The starting design is an antibody Fv modelled against RelE, the mRNA-degrading endonuclease of a RelBE toxin-antitoxin system from Bacillota. It sits on the target mainly through its light chain.

Target: MSYKIVLEKPAVKFLQKQPQAQRERLLRAIQGLPDNGDIKPMSGHSNLFRLRVGSYRVIYTIEGILLIVRVLTIGNRGDVYK

Starting design: VH: QVQLTESGPGLVAPSQSLSITCTVSGFSLTDAEVHWVRQPPGKGLEWLVVIKDSGSTNYNSALKSRLSISKDNSKSQVFLKMNSLQTDDTAMYYCARRNPMNYWGQGTTLTVSS VL: DIELTQSPATLSVTPGDSVSLSCRASQSVDRELHWYQQKSHESPRLLIKYVYVPMSGIPSRFSGSGSGTDFTLSINSVETEDFGMYFCQQSKNWPPTFGGGTKLEIK

In silico complex, binder last:
Amino acid sequence: MSYKIVLEKPAVKFLQKQPQAQRERLLRAIQGLPDNGDIKPMSGHSNLFRLRVGSYRVIYTIEGILLIVRVLTIGNRGDVYK
Amino acid sequence: QVQLTESGPGLVAPSQSLSITCTVSGFSLTDAEVHWVRQPPGKGLEWLVVIKDSGSTNYNSALKSRLSISKDNSKSQVFLKMNSLQTDDTAMYYCARRNPMNYWGQGTTLTVSS
Amino acid sequence: DIELTQSPATLSVTPGDSVSLSCRASQSVDRELHWYQQKSHESPRLLIKYVYVPMSGIPSRFSGSGSGTDFTLSINSVETEDFGMYFCQQSKNWPPTFGGGTKLEIK
């Protein structure tokens, strides 16, 4: 029973804009979710988490019944919180 | 694949010092923190200390005067020292990665006995 | 330090029974409450983190619930491999602290 990872459109668009090396680094980190990574729950949100990858931040949800990690958005440190 | 392995002396006399080593593989000590946790026979888990990826540390306040932690990133090793051992320091000693602790070593037994 | 109180200390059950294990914190830990399993002669194993996030490979019969100070680990239809110790742990504050454990044993 392993998690499936779903990337939402904003996350896909962000990844497509990154240099190949950074896209691969981000994808490896995302593939380790939810078990691995430098993560924190997001304050004030019951189902949002943040994965840190260097200067990048990955915002995702976990649907625990369905075993789905849903990556909502990716960006640099200041950008993902707007 | 992530692995942690503890090694230590097994048996130590009271008032002496413990030195135990956690050797890690499958990750870099510059990327994740390592904790020490002990478990006396038949009892629960007691957190001892962390060394963070940065090298910063936090100690169990009740044991701080007797504990020190350090690491060598290039050798993938974390070192725990505990001074002034007593018989109630007898326990299994574990190293573990991150908080919550998603990978644990197999543990090393310390017996403190005359 | 945040004290975690687990109850009951021991649960004696027959395989197929469903059980709930309780963990109560002395102050709010928000969602930073985690569950470990420890089988005889083994290291602890992280089962569920942040109240309800199962680790990969954990059977679906394990689930977590709660928030703040009151938390529950549920096991639906206990299997023989589930017997052992269960610990809760909080990561909200330093130092990390563990509950005293619940022993799940065969009746």

Numbering runs sequentially along each chain. In CDR-L2, VL Y50 rests on target I39, P41 and F49, while VL residues 53 to 57 meet target M1, Y3, P34, D35 and I62. VL R31 and Y52 reach the target loop around S46, and VH R97 and N102 hydrogen-bond to target N36. All structures and outcomes here are computed predictions, not measurements. The starting design is the first reference, and only a design that scores above the reference replaces it.

## Design 1

VL M55L scores level with the reference and is set aside. Leucine lies against target D35 just as methionine does, one nonpolar side chain standing in for another.

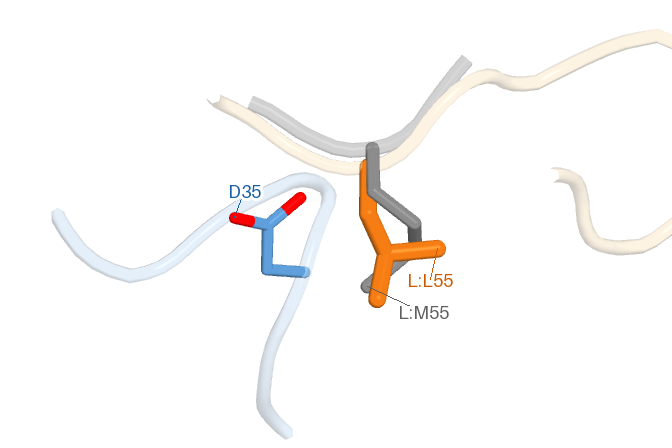
VL M55L beside target D35, with the old side chain gray, the new one orange and the target blue. The close-ups each come from a single predicted structure, whose polar contacts are dashed; the text counts only contacts that most of the models share.

## Design 2

VH Y103N with VL Y50K and Y52S brings a large predicted loss, and the Fv cannot be placed reliably. In the reference, VL Y50 covers target I39, P41 and F49, VL Y52 bonds to the target S46 backbone, and VH Y103 grazes target N36. A charged lysine on that nonpolar patch is a plausible culprit, though it is not tested alone.

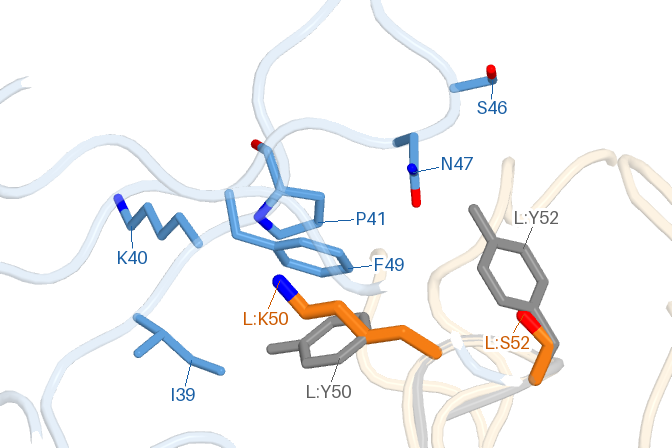
VL Y50K and Y52S, overlaid on the reference pose, near target I39, P41, S46 and F49.

## Design 3

VH N102H with VL Y50F and S56N scores above the reference and replaces it. VL N56 keeps serine's hydrogen bonds to target D35 and adds one to the target Y3 backbone, its longer amide bridging two segments. VL F50 covers the same patch without a hydroxyl, and VL E32 now meets target P41. VH H102 trades hydrogen bonds for packing on target D35, and VH R97 loses its bond to target N36. Credit belongs to the set.

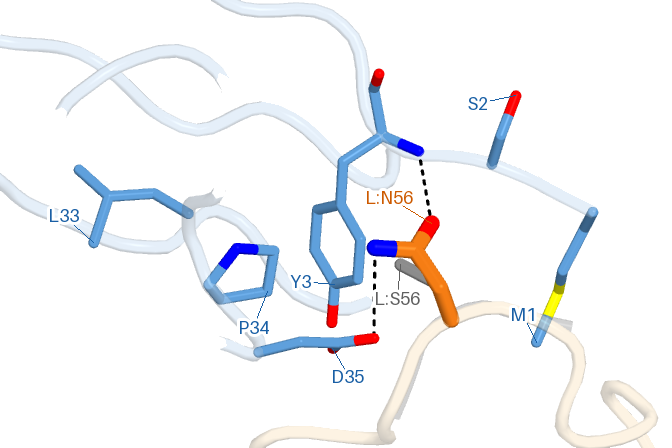
VL S56N among target M1, Y3, P34 and D35.

## Design 4

VL R31L and F50L are expected to hurt badly. No dependable placement emerges. Leucine cannot donate the hydrogen bonds that VL R31 makes to the backbone of target H45, S46 and L48, and it probably covers the nonpolar patch less fully than the VL F50 ring.

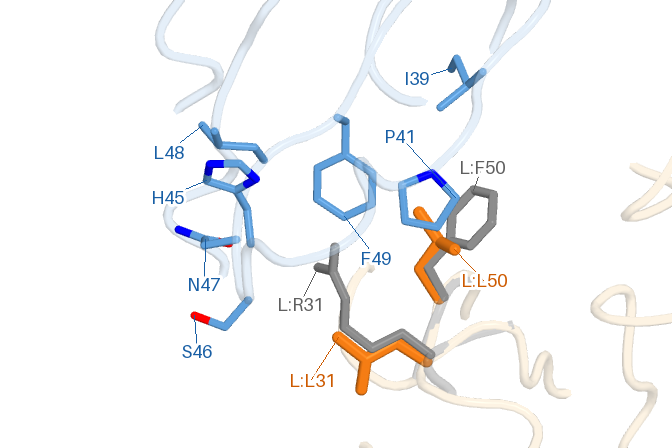
VL R31L and F50L, superimposed on the reference pose, near target P41, H45, S46 and F49.

## Design 5

With VL R31N, E32D and Y52R, the design scores far below the reference. All three new side chains only skim the target. The hydrogen bonds to the target's S46 loop vanish, as do the salt bridge from VL E32 to target K40 and the packing of VL P54 on target Y3. Asparagine and aspartate may simply be too short.

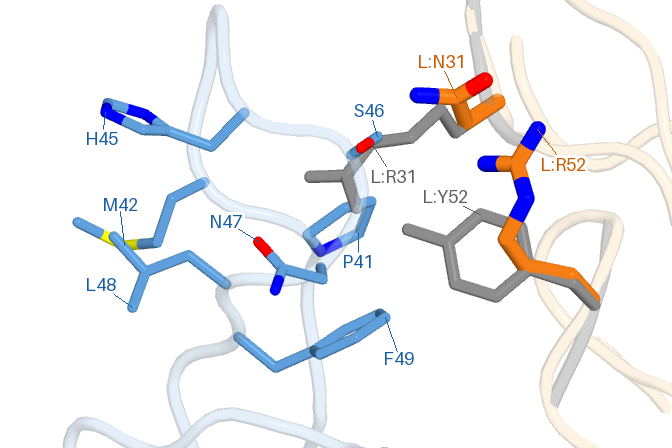
VL R31N and Y52R facing target H45, S46 and N47.

## Design 6

Pairing VL F50L with P54Y gives another large predicted loss, leaving the binding mode uncertain. It takes the ring off the nonpolar patch and replaces a proline that lies against target Y3. Both designs containing VL F50L fare poorly, which suggests the ring matters, although neither isolates it.

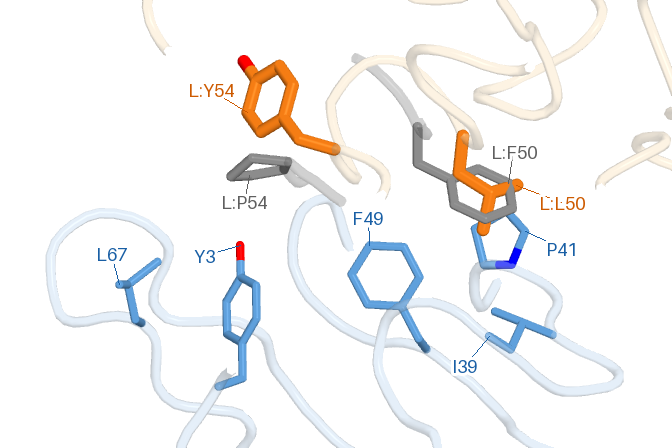
VL F50L and P54Y with target Y3, I39, P41 and F49.

## Design 7

VL R31Q alone is predicted to be neutral, so the reference stands. Glutamine still leans on target S46 but gives up arginine's hydrogen bonds to the loop backbone. Those bonds appear dispensable here, which shifts suspicion in design 4 toward VL F50L.

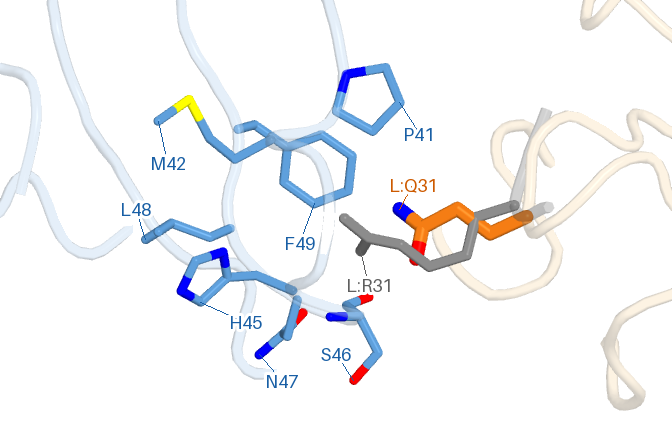
VL R31Q next to target H45, S46 and L48.

## Design 8

VL M55L, tried on the current reference, yields a predicted gain and is carried forward. Leucine again matches methionine's contact with target D35, and VL K49 now also presses against that residue. The substitution was neutral in design 1, so its value seems to depend on context, perhaps the neighbouring VL N56.

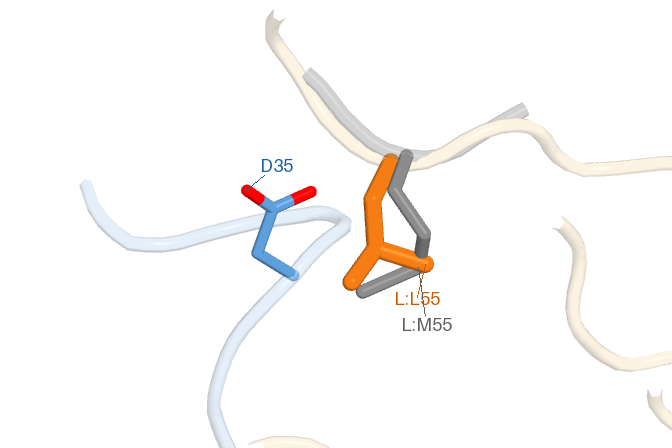
VL M55L against target D35.

## Design 9

VH R97Y and R98K with VL L55W score far below the reference, with no trustworthy pose. The original residues line one target loop: VL L55 at D35, VH R97 loosely at N36 and VH R98 at G37. Two bulky rings may crowd it.

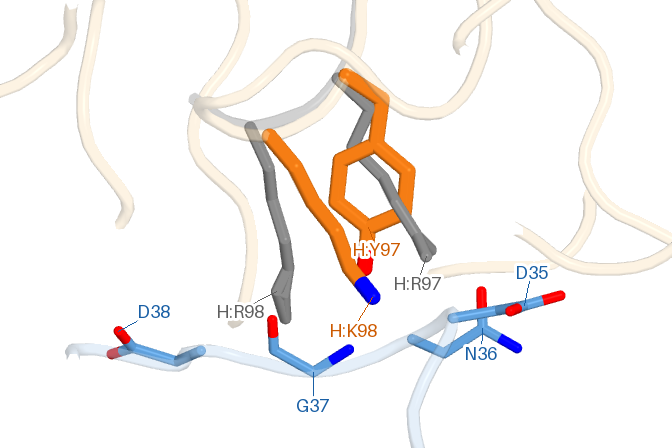
VH R97Y and R98K, laid over the reference pose, beside target D35, N36 and G37.

## Design 10

VL F50Y, P54F and S91H are expected to hurt severely, and the Fv finds no clear position. Tyrosine at VL 50 was accommodated at the start. Likelier causes are losing the rigid proline beside target Y3 or enlarging VL S91, which only brushes target K40.

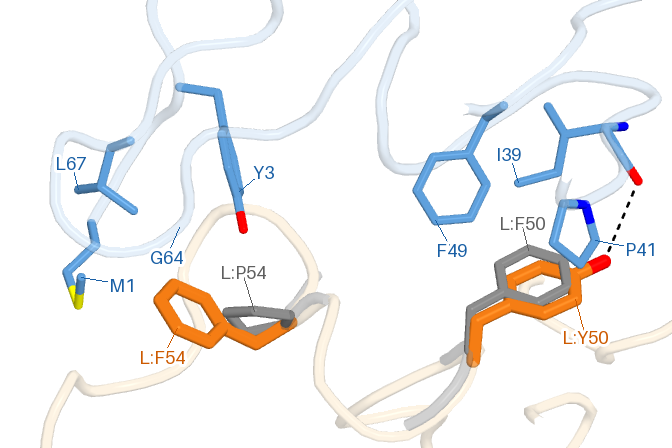
VL F50Y and P54F near target Y3, I39, P41 and F49.

## Design 11

VL R31Q and Y52W are expected to help, and both enter the reference. Tryptophan retains the hydrogen bond to the target S46 backbone, drops one to N47, and spreads its larger ring over target N47, F49 and I62. VL Q31 makes only glancing contact. Since VL R31Q was neutral earlier, the added packing is the likely source of the gain.

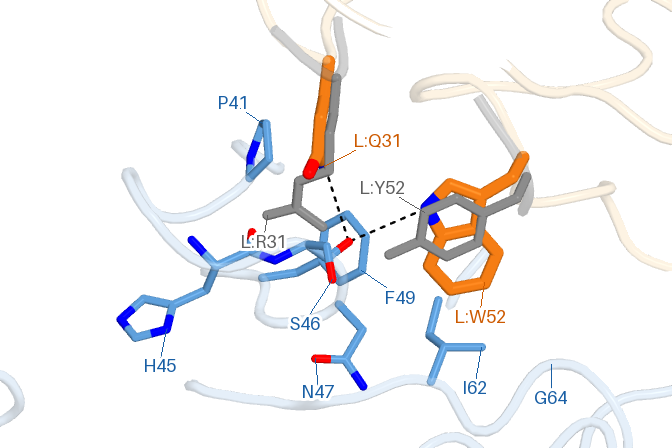
VL Y52W and R31Q with target S46, N47, F49 and I62.

## Design 12

A predicted loss follows VL P54Y and N56S. Tyrosine preserves proline's contact with target M1 and its main-chain bond to target Y3. Serine still bonds to target D35, but no longer packs there or reaches the Y3 backbone. The broken bridge is the visible change, though a more flexible loop could contribute.

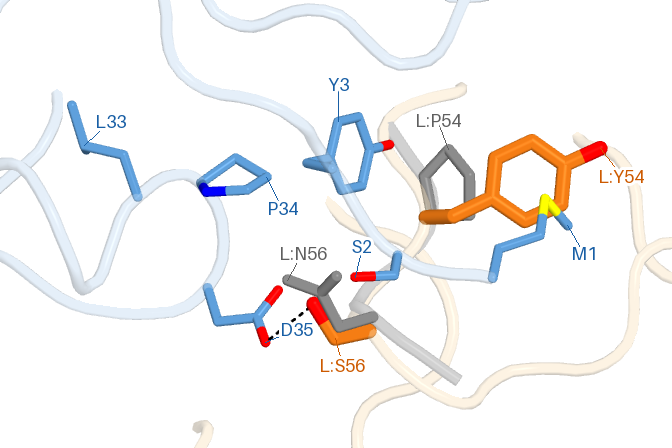
VL N56S and P54Y alongside target M1, Y3 and D35.

## Design 13

VH R98I with VL P54A and S91N scores far below the reference. Beforehand, VH R98 rests on target G37, VL P54 meets target M1 and Y3, and VL S91 is marginal. The variant has no reliable pose, so contacts cannot apportion the loss.

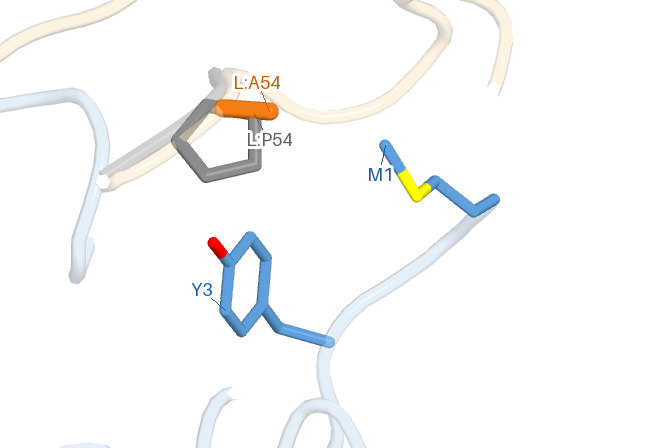
VL P54A, overlaid on the reference pose, by target M1 and Y3.

## Design 14

VH R98Q with VL E32Y and P96H produces a predicted gain and becomes the reference. VH Q98 exchanges contact with target G37 for packing on N36 and a hydrogen bond to the D35 backbone, a natural partner for an amide. VL Y32 stays on target P41 without the salt bridge to K40, and VH H102 loses a bond it had formed to target N36. Neither residue at VL 96 touches the target steadily. The new backbone bond may help offset these losses, but no substitution is isolated.

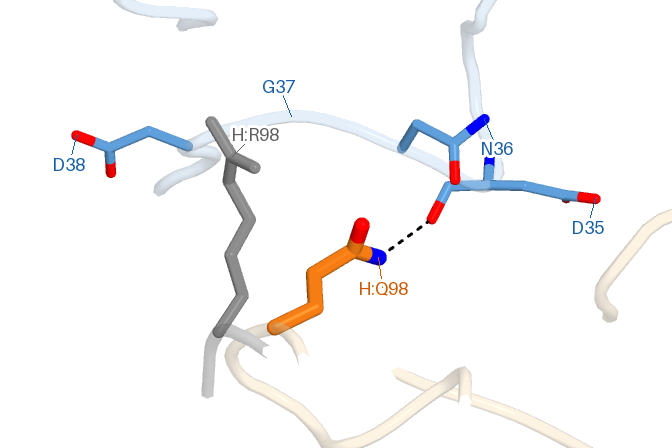
VH R98Q beside target D35, N36 and G37.

## Design 15

VL Q31R, Y32N and W52F together score below the reference. Arginine regains hydrogen bonds to the target backbone, yet VL N32 hardly reaches target P41, and VL N56 stops packing on target Y3. Phenylalanine, smaller than tryptophan and lacking a donor, loses the bond to target S46 and most of the packing. The arginine apparently cannot compensate.

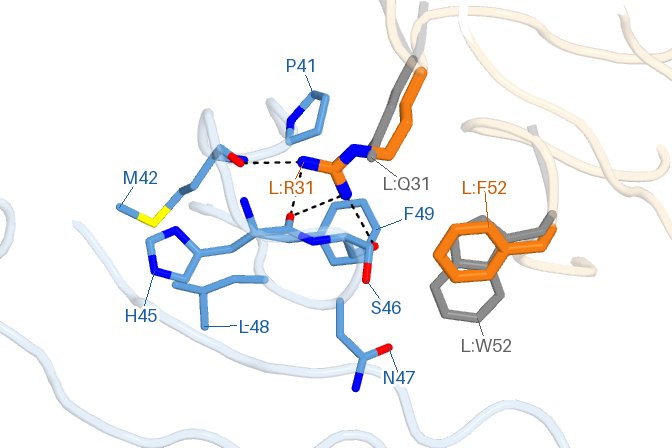
VL Q31R and W52F near target M42, H45, S46 and F49.

## Design 16

VH D53S with VL Y32L and L55E is expected to hurt greatly, and the pose is unresolved. VH D53 only grazes target R52, whereas VL Y32 lies on target P41 and VL L55 on target D35. Repulsion between the new glutamate and D35 is a reasonable guess, alongside the lost ring.

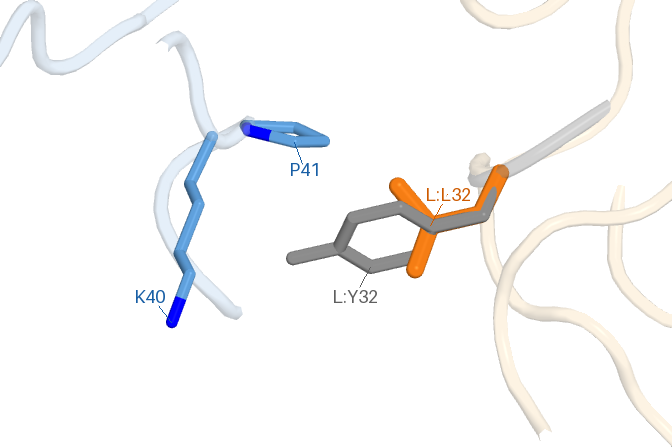
VL Y32L, superimposed on the reference pose, with target K40 and P41.

## What the target favors

Design 14 is the best overall, scoring far above the start with a confidently modelled interface. It carries VH R98Q and N102H, and VL R31Q, E32Y, Y50F, Y52W, M55L, S56N and P96H.

Final design: VH: QVQLTESGPGLVAPSQSLSITCTVSGFSLTDAEVHWVRQPPGKGLEWLVVIKDSGSTNYNSALKSRLSISKDNSKSQVFLKMNSLQTDDTAMYYCARQNPMHYWGQGTTLTVSS VL: DIELTQSPATLSVTPGDSVSLSCRASQSVDQYLHWYQQKSHESPRLLIKFVWVPLNGIPSRFSGSGSGTDFTLSINSVETEDFGMYFCQQSKNWPHTFGGGTKLEIK

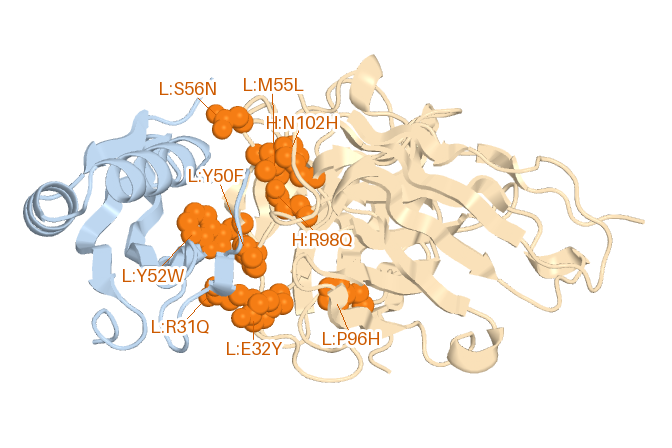
The final complex, with the target pale blue, the binder pale orange and side chains that differ from the start as orange spheres.

The predictions favor an interface carried by CDR-L2. They point to an aromatic ring at VL 50 over target I39, P41 and F49, and to tryptophan at VL 52, which both packs and donates a hydrogen bond. Around target D35 they favor uncharged side chains of moderate size: leucine at VL 55, asparagine at VL 56 bridging to target Y3, and glutamine at VH 98. CDR-L1 can do without arginine's hydrogen bonds and the salt bridge, with VL Q31 and Y32 resting on target P41.

The predictions discourage replacing VL P54, removing the ring at VL 50, shrinking VL W52, and putting bulk or negative charge at VL 55. These cautions come from combined substitutions, so each remains an inference.